Engineer: The target is a YopX family protein from Paenibacillus oleatilyticus, possibly one domain of it: MRDYKFRGRRVDNNEWVYGNVLQTGYGTYIIPYQEYAGRLPQIKVHPETVGQYTGLRDSKRTKEYPNGQEIYGGDIFPPGTRTRGEVQIVCYDLELAKYKSVPLSLYNSNAGDGGWTGYSLNPYSEVIGNVWEHPHLLEEAKSQ

The starting design is an 87-residue minibinder: SERARRRAERRAFRRAVKAAVDRVAEEGGEASGEVPAPDFAEYKARLDVLADEFAEELGVEVDAELTEVEPGKARFRIRLIRRRPRR

The two are predicted to dock like this:
């Protein structure tokens, strides 16, 4: 069964929080699991930072990540052979109802349009960042 | 609206490229079509990704080319290079 997991950056400190998502007319919240009897805090997040767990883990294998890192919307993969010098961004393609690995040039062309041209998501690589914490990865390499 | 028009054009382009790749994978040779391409550089990048992805799904290798016919319109060409054995 696929886990229902989301993340968002807290409005109060910009740290990530993980859990269920609650979208209301008053804002967007993440509801983490809390062990205390029945109390579930609702942590307000910046709605534009909300990402969904894709259900896939990457190929990283360490003691911290024995089964790989969870791949979320907005995550960044390093340049691959097919993309020759372009990082790839994990985007949800509303037109095909699937996650895609979108080369940077096409990510920039389609920003905010909802339809993505990209490769099928492939977890054989390792997540190197995300568009919110690592905006420097979205800059083209400059030659002198 | 202009956003809706651009989305429709991109969707139609995807369908046209898919049909062309399907055709050459089955019949060999090449297939082509003329399509709206409001931004030639963008549509060239789109063609490259779409052709690679669709060809991979079918176990074939194709060559894809986009040529500008006039401002805002382009012609794509898909040509079968080889079929990869499966099963």
């Amino acid at each position: 069964m696929r886990d229902y997991k989301f993340r968002g950056r807290r409005v109060d400190n910009n740290e990530w929080v993980y859990g269920n998502v609650l979208q209301t007319g008053y804002g967007t919240y993440i509801i983490p699991y809390q062990e205390y009897a029945g109390r579930l805090p609702q942590i307000k997040v910046h709605p534009e930072t909300v990402g969904q767990y894709t259900g896939l883990r990457d190929s990283k294998r360490t003691k911290e990540y024995p089964n790989g890192q969870e791949i979320y919307g907005g995550d960044i993969f390093p340049p691959g052979t097919r993309t020759r010098g372009e990082v790839q961004i994990v985007c949800y393609d509303l037109e095909l109802a699937k996650y895609k690995s979108v080369p940077l040039s096409l990510y920039n062309s389609n920003a905010g349009d909802g339809g993505w041209t990209g490769y099928s998501l492939n977890p054989y690589s390792e997540v190197i960042g995300n568009v919110w914490e690592h905006p420097h990865l979205l800059e083209e390499a400059k030659s002198q | 609206s202009e956003r809706a028009r651009r989305r429709a054009e991109r969707r139609a382009f995807r369908r046209a490229v898919k049909a062309a790749v399907d055709r050459v994978a089955e019949e060999g040779g090449e297939a082509s079509g003329e399509v709206p391409a409001p931004d030639f550089a963008e549509y060239k990048a789109r063609l490259d990704v779409l052709a690679d992805e669709f060809a991979e799904e079918l176990g074939v290798e194709v060559d894809a080319e986009l040529t500008e016919v006039e401002p805002g319109k382009a012609r794509f060409r898909i040509r079968l290079i080889r079929r990869r054995p499966r099963r």

Where do they meet?

Analyst: Mainly along target residues L106 to S120. On binder helix 1, R3, R7 and R10 form salt bridges with target D113, and R11 with target E95. Binder helix 2 lies across the target's L106, S109 and loop residues T117 to S120. Every structure and effect on binding here is computed, not measured.

Engineer: What do the binder swaps R3Y, A45S and R46I do?

Analyst: Computed binding goes down. Originally, A45 and R46 rest against target L106, and R46 hydrogen-bonds to target N110 and T117, which an isoleucine side chain cannot do. The variant has no reliable placement, so that explanation is an inference.

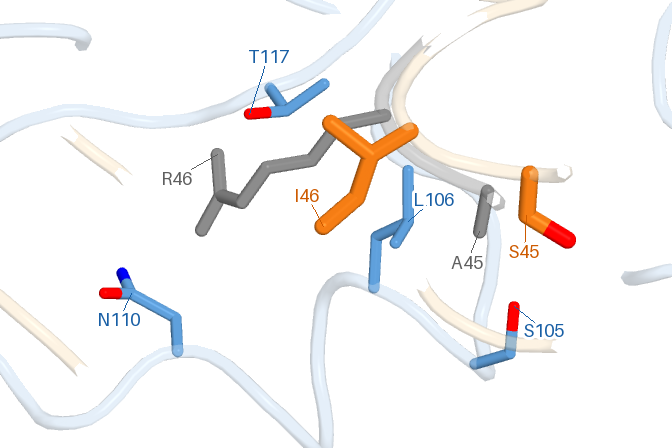
R46I and A45S near target L106, N110 and T117, with old side chains gray, new ones orange and target residues blue. Dashes in these pictures mark polar contacts in a single prediction; a bond that most other predictions lack is treated as absent in the text.

Engineer: And R10Y, R11A and R46E?

Analyst: That variant is predicted to bind worse. Y10 and E46 both hydrogen-bond to target T117, but positions 10 and 11 lose their salt bridges, and A45 leaves target L106. The new contacts apparently don't compensate.

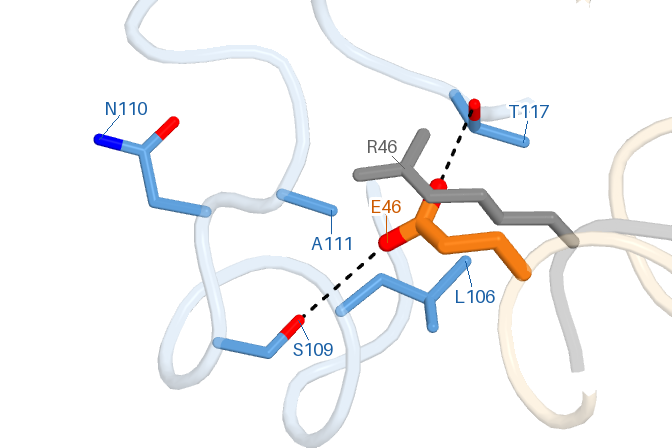
R46E beside target L106, S109, A111 and T117.

Engineer: What about R7K, R14D and E42Q?

Analyst: The set is computed to be unfavorable. Q42 keeps the contact with target S109, but K7 only grazes target D113, where arginine forms a salt bridge. D14 also adds an acid to a helix facing acidic residues, which may contribute.

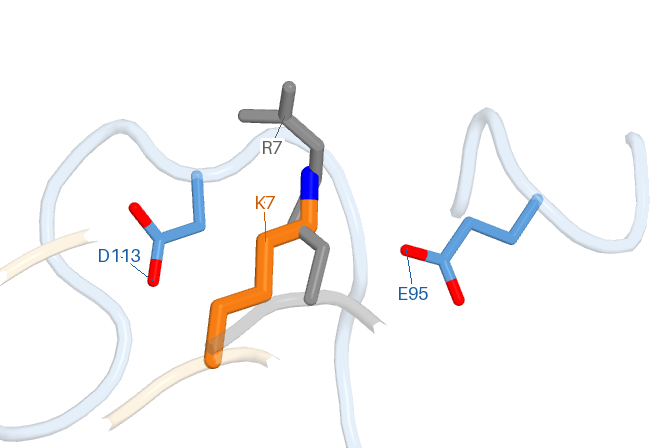
R7K with target E95 and D113.

Engineer: How do E42N and V49K fare?

Analyst: Computed binding falls sharply, and no dependable complex emerges. V49 normally nestles among target L106, T117, G118 and Y119. Burying a charge there is plausibly costly, though the swap at 42 could share the blame.

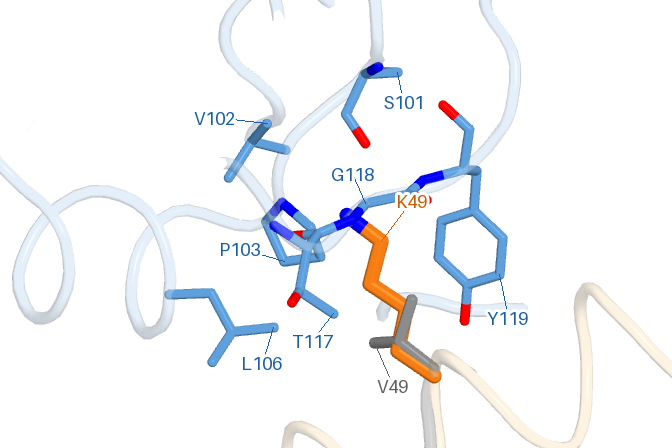
V49K overlaid on the earlier pose, among target P103, L106, T117 and Y119.

Engineer: E42F with D52P?

Analyst: The pair is predicted to be damaging, and its placement is uncertain. Beforehand, E42 touches target S109 and D52 only brushes target Y119. Proline may matter more for distorting helix 2 than for removing that contact.

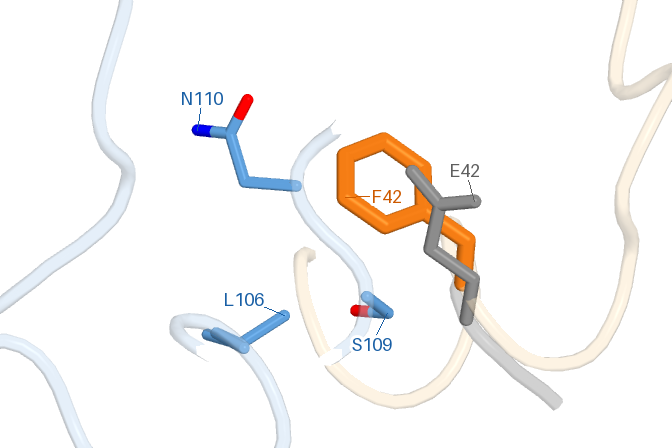
E42F near target L106, S109 and N110.

Engineer: What happens with R3K and E56K?

Analyst: Computed binding goes up, and this becomes the working design. The contacts don't explain why: K3 gives up arginine's bonds to target G112 and D113, while position 56 on helix 2, previously out of contact, now puts a positive charge near target R82.

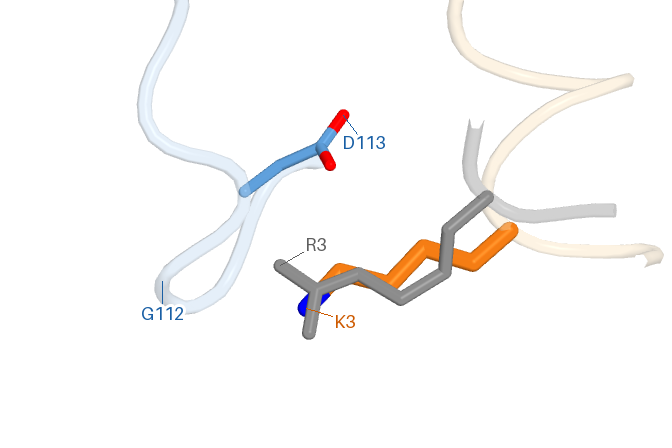
R3K beside target G112 and D113.

Engineer: From there, K3Q, K44Y and A45E?

Analyst: These are computed to be strongly unfavorable, with no trustworthy pose. In the working design, K3 has no lasting contact, K44 lies near target R84, and A45 meets target L106. Glutamate may be too large and polar against that leucine.

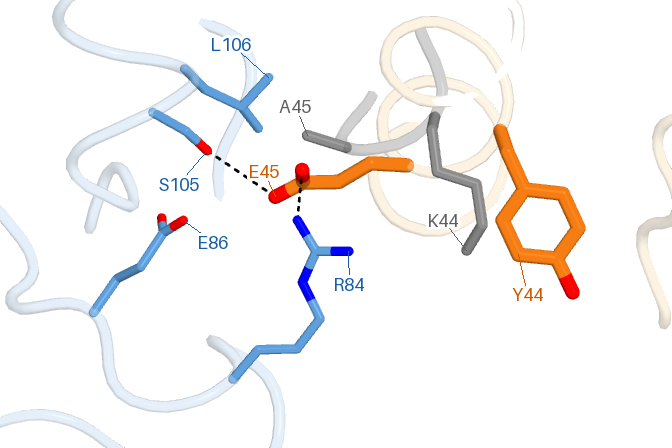
A45E and K44Y near target R84, E86, S105 and L106.

Engineer: And R7Q plus E53R?

Analyst: The variant is predicted to bind far worse and can't be placed reliably. It removes R7's charge pairing with target D113, along with E53, which lies against target Y119 and hydrogen-bonds to S120's backbone and side chain. Arginine, a donor, probably can't replace that acceptor.

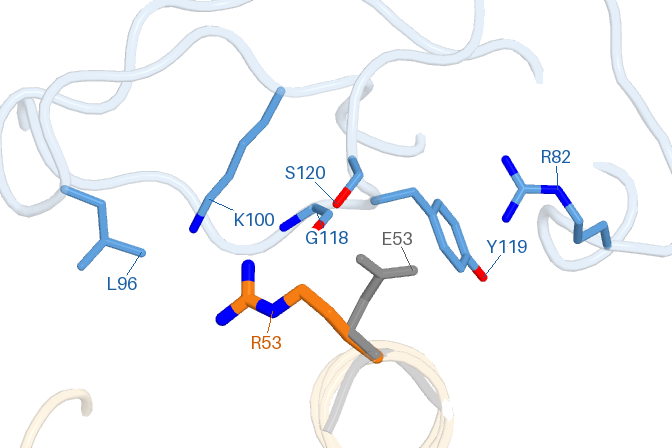
E53R overlaid on the earlier pose, near target R82, Y119 and S120.

Engineer: What of R7Y and L50T?

Analyst: Computed binding drops. Y7 loses the salt bridge to target D113 and merely skims the surface. On helix 2, the shorter T50 hardly reaches target T117, which leucine sits against. Either loss could matter.

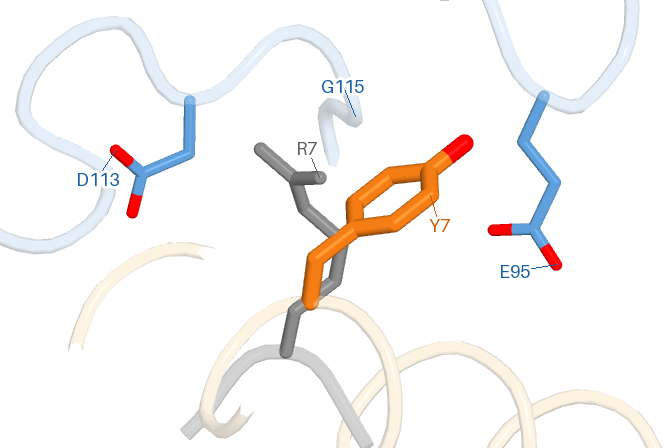
R7Y with target E95, D113 and G115.

Engineer: Suppose the swaps are R7A and R46K.

Analyst: They are predicted to be damaging. A7 still touches target D113, without the salt bridge. K46 reaches target T117 but lacks arginine's hydrogen bonds and its contact with target L106, suggesting that positive charge alone isn't enough there.

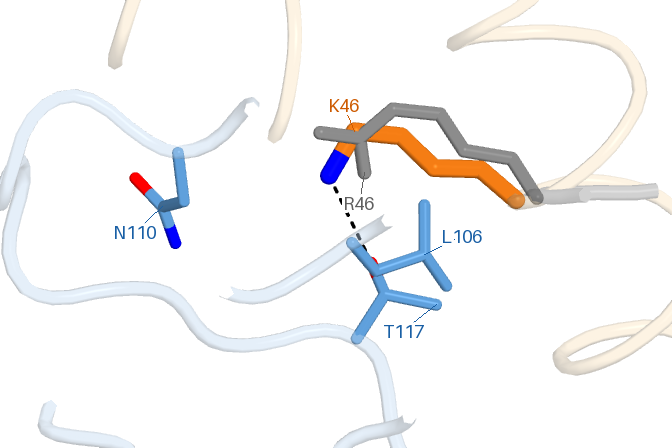
R46K beside target L106, N110 and T117.

Engineer: R10T, D48N and E53K?

Analyst: Computed binding goes down steeply, leaving no credible pose. In the working design, R10 pairs with target D113, D48 with target R84, and E53 with target S120. Neutralizing or reversing those charges probably undermines both helices' hold.

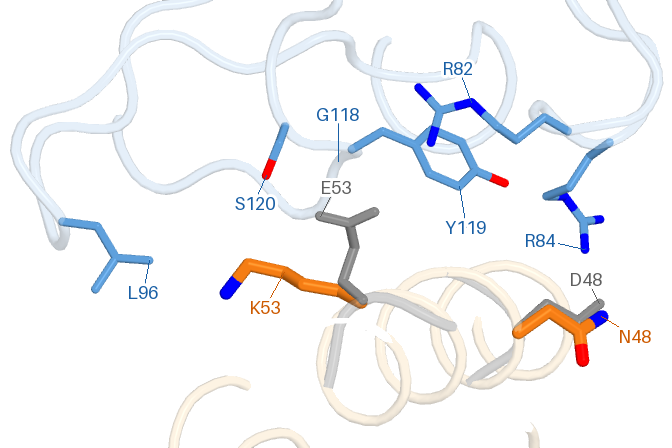
E53K and D48N overlaid on the earlier pose, near target R82, R84, Y119 and S120.

Engineer: How about R7A, R46E and E53Q?

Analyst: That combination is computed to be very unfavorable. The arginines that engage target D113 and T117 are gone, and glutamine may be a weaker acceptor for target S120. The new contacts are uncertain, and the effects can't be separated.

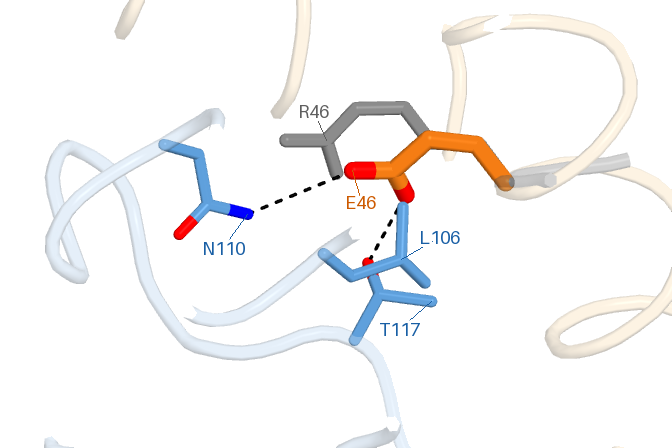
R46E near target L106, N110 and T117.

Engineer: And R7P, R10E and R11E?

Analyst: They are predicted to be severely damaging, with no settled binding arrangement. These arginines form salt bridges with target D113 or E95. Glutamates would be expected to repel that patch, and proline may also bend helix 1.

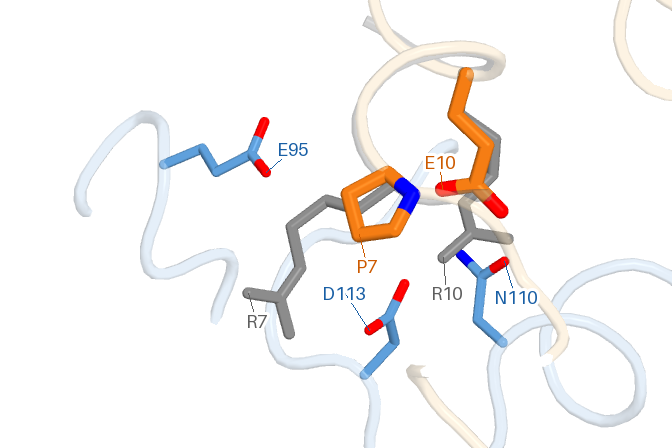
R10E and R7P overlaid on the earlier pose, with target E95, N110 and D113.

Engineer: What do R14Q, G33A and A51S give?

Analyst: Computed binding rises greatly, and all three join the working design. R14 only grazes target L96, and Q14 on helix 1, A33 on strand 1 and S51 on helix 2 make no lasting target contact. Elsewhere, R10 now pairs with target E95 and touches G115, while R46 settles against target T117 and loses its bond to N110. The benefit may be indirect, perhaps a steadier fold or less crowded positive charge, and no single swap can be credited.

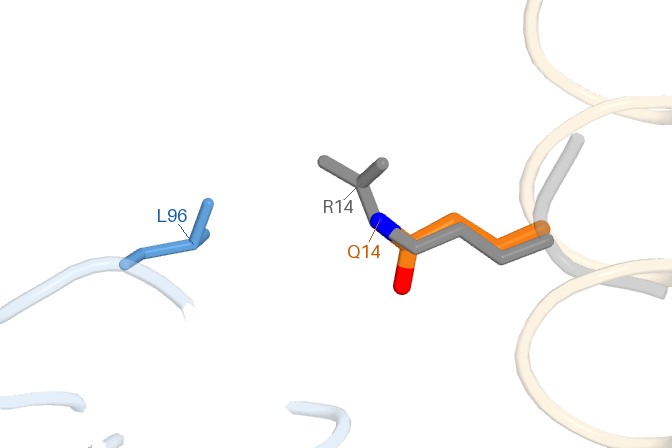
R14Q beside target L96.

Engineer: On that background, R7N and D48E?

Analyst: The variant is predicted to bind worse. N7 touches target A111 and D113 but loses the salt bridge that R7 now makes with target E95. E48 keeps aspartate's pairing with target R84, without its close packing. A new bridge from R11 to target D113 apparently doesn't make up the difference.

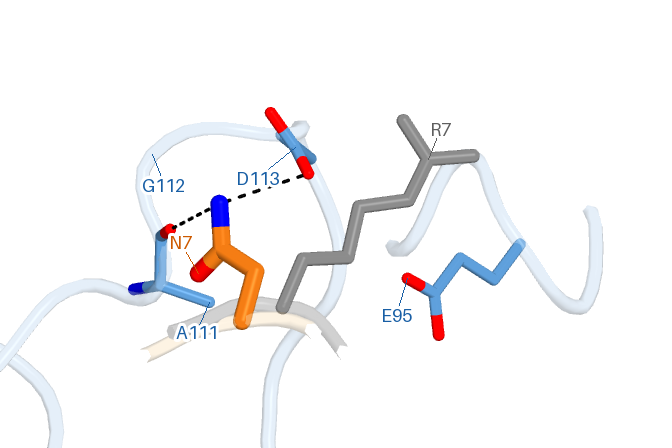
R7N among target E95, A111, G112 and D113.

Engineer: R10M together with R46N?

Analyst: Computed binding falls a long way. M10 loses hold of target E95 and G115. N46 still hydrogen-bonds to target T117, as Q14 now does, but no longer reaches target L106. Charge at 10 and length at 46 may both count.

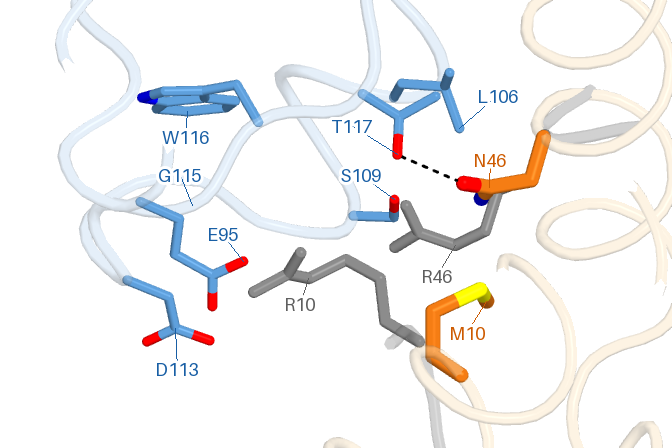
R46N and R10M with target E95, L106, G115 and T117.

Engineer: What about R6Y, R10H and E42M?

Analyst: The set is computed to be highly unfavorable. R6, on helix 1, hydrogen-bonds to the backbone of target S109 and touches A111, whereas Y6 leans on target N110. H10 loses the bridge to target E95. M42 preserves the S109 contact, so the lost arginines are the likelier causes.

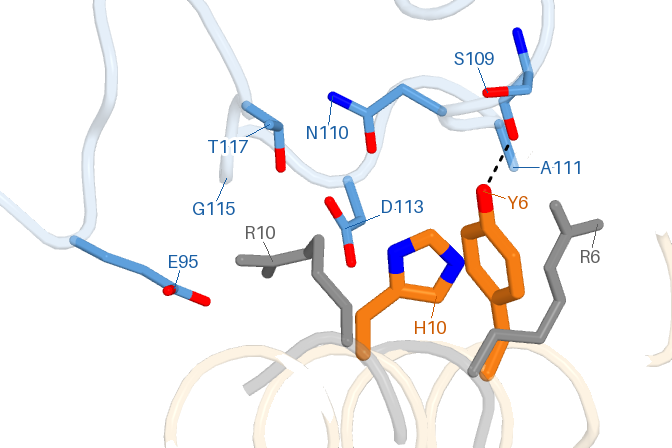
R10H and R6Y near target E95, S109, N110 and A111.

Engineer: And R46I with E53H?

Analyst: This variant is predicted to bind much worse, and its position is unresolved. Isoleucine can't supply R46's hydrogen bond to target T117, and histidine probably can't match glutamate's fit at target Y119 and S120.

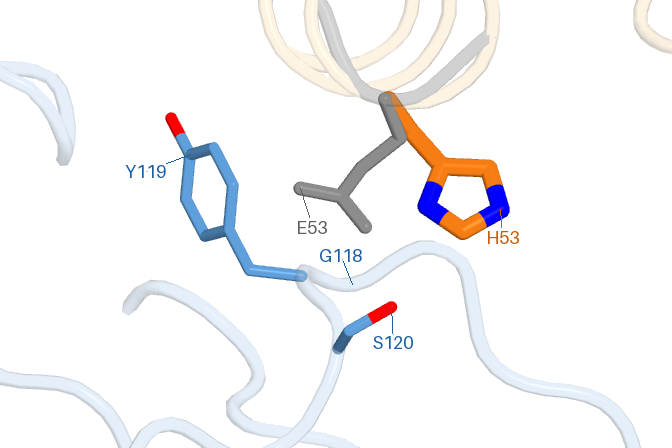
E53H overlaid on the earlier pose, beside target G118, Y119 and S120.

Engineer: How do K3A, L50P and E53L come out?

Analyst: They are predicted to be very damaging, with no reliable complex to inspect. In the working design, K3 now lies against target A111 and D113, and L50 against target T117. Proline may disrupt helix 2, and a leucine side chain at 53 cannot hydrogen-bond to target S120.

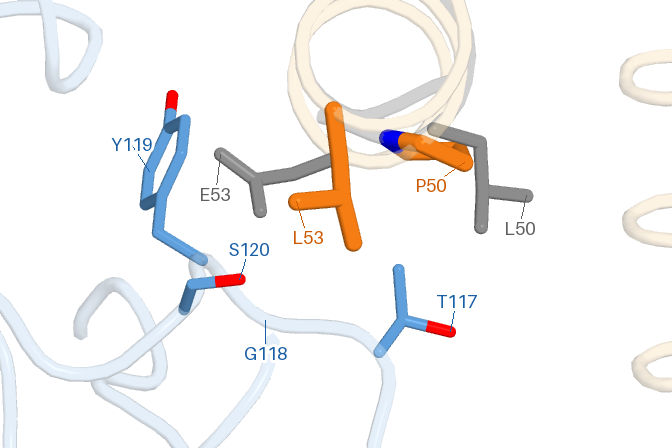
E53L and L50P overlaid on the earlier pose, along target T117 to S120.

Engineer: Which design is best overall?

Analyst: The one carrying R3K, R14Q, G33A, A51S and E56K. It is predicted to bind far better than the start, with a confidently modelled interface: SEKARRRAERRAFQRAVKAAVDRVAEEGGEASAEVPAPDFAEYKARLDVLSDEFAKELGVEVDAELTEVEPGKARFRIRLIRRRPRR

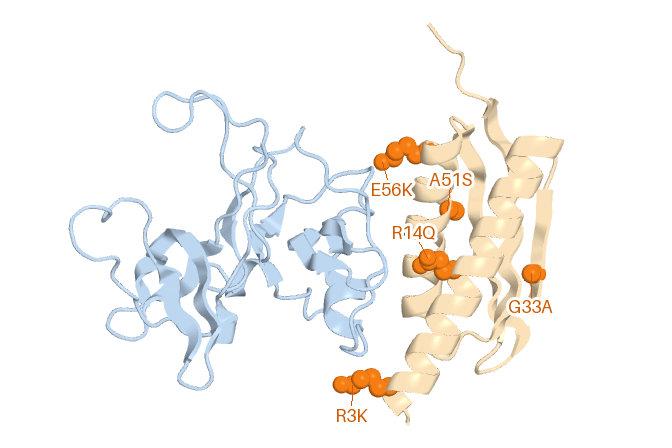
The final complex, with the target pale blue, the binder pale orange and side chains that differ from the start as orange spheres.

Engineer: So what does this target want from a binder?

Analyst: The predictions favor arginines on helix 1: R7, R10 and R11 facing the target's acidic E95 and D113 patch, and R6 reaching the backbone of target S109. On helix 2, they favor small A45 against target L106, nonpolar V49 and L50 along target T117 to Y119, and a long donor, R46, spanning target L106 and T117. Acidic side chains complete that face, with D48 at target R84 and E53 at target S120.

They disfavor variants that remove or reverse those charges, put a charge at 45 or 49, or place proline in either helix. Because the swaps come in groups, each preference is an inference. The predicted gains come from keeping this core and changing positions at its edge or away from the target.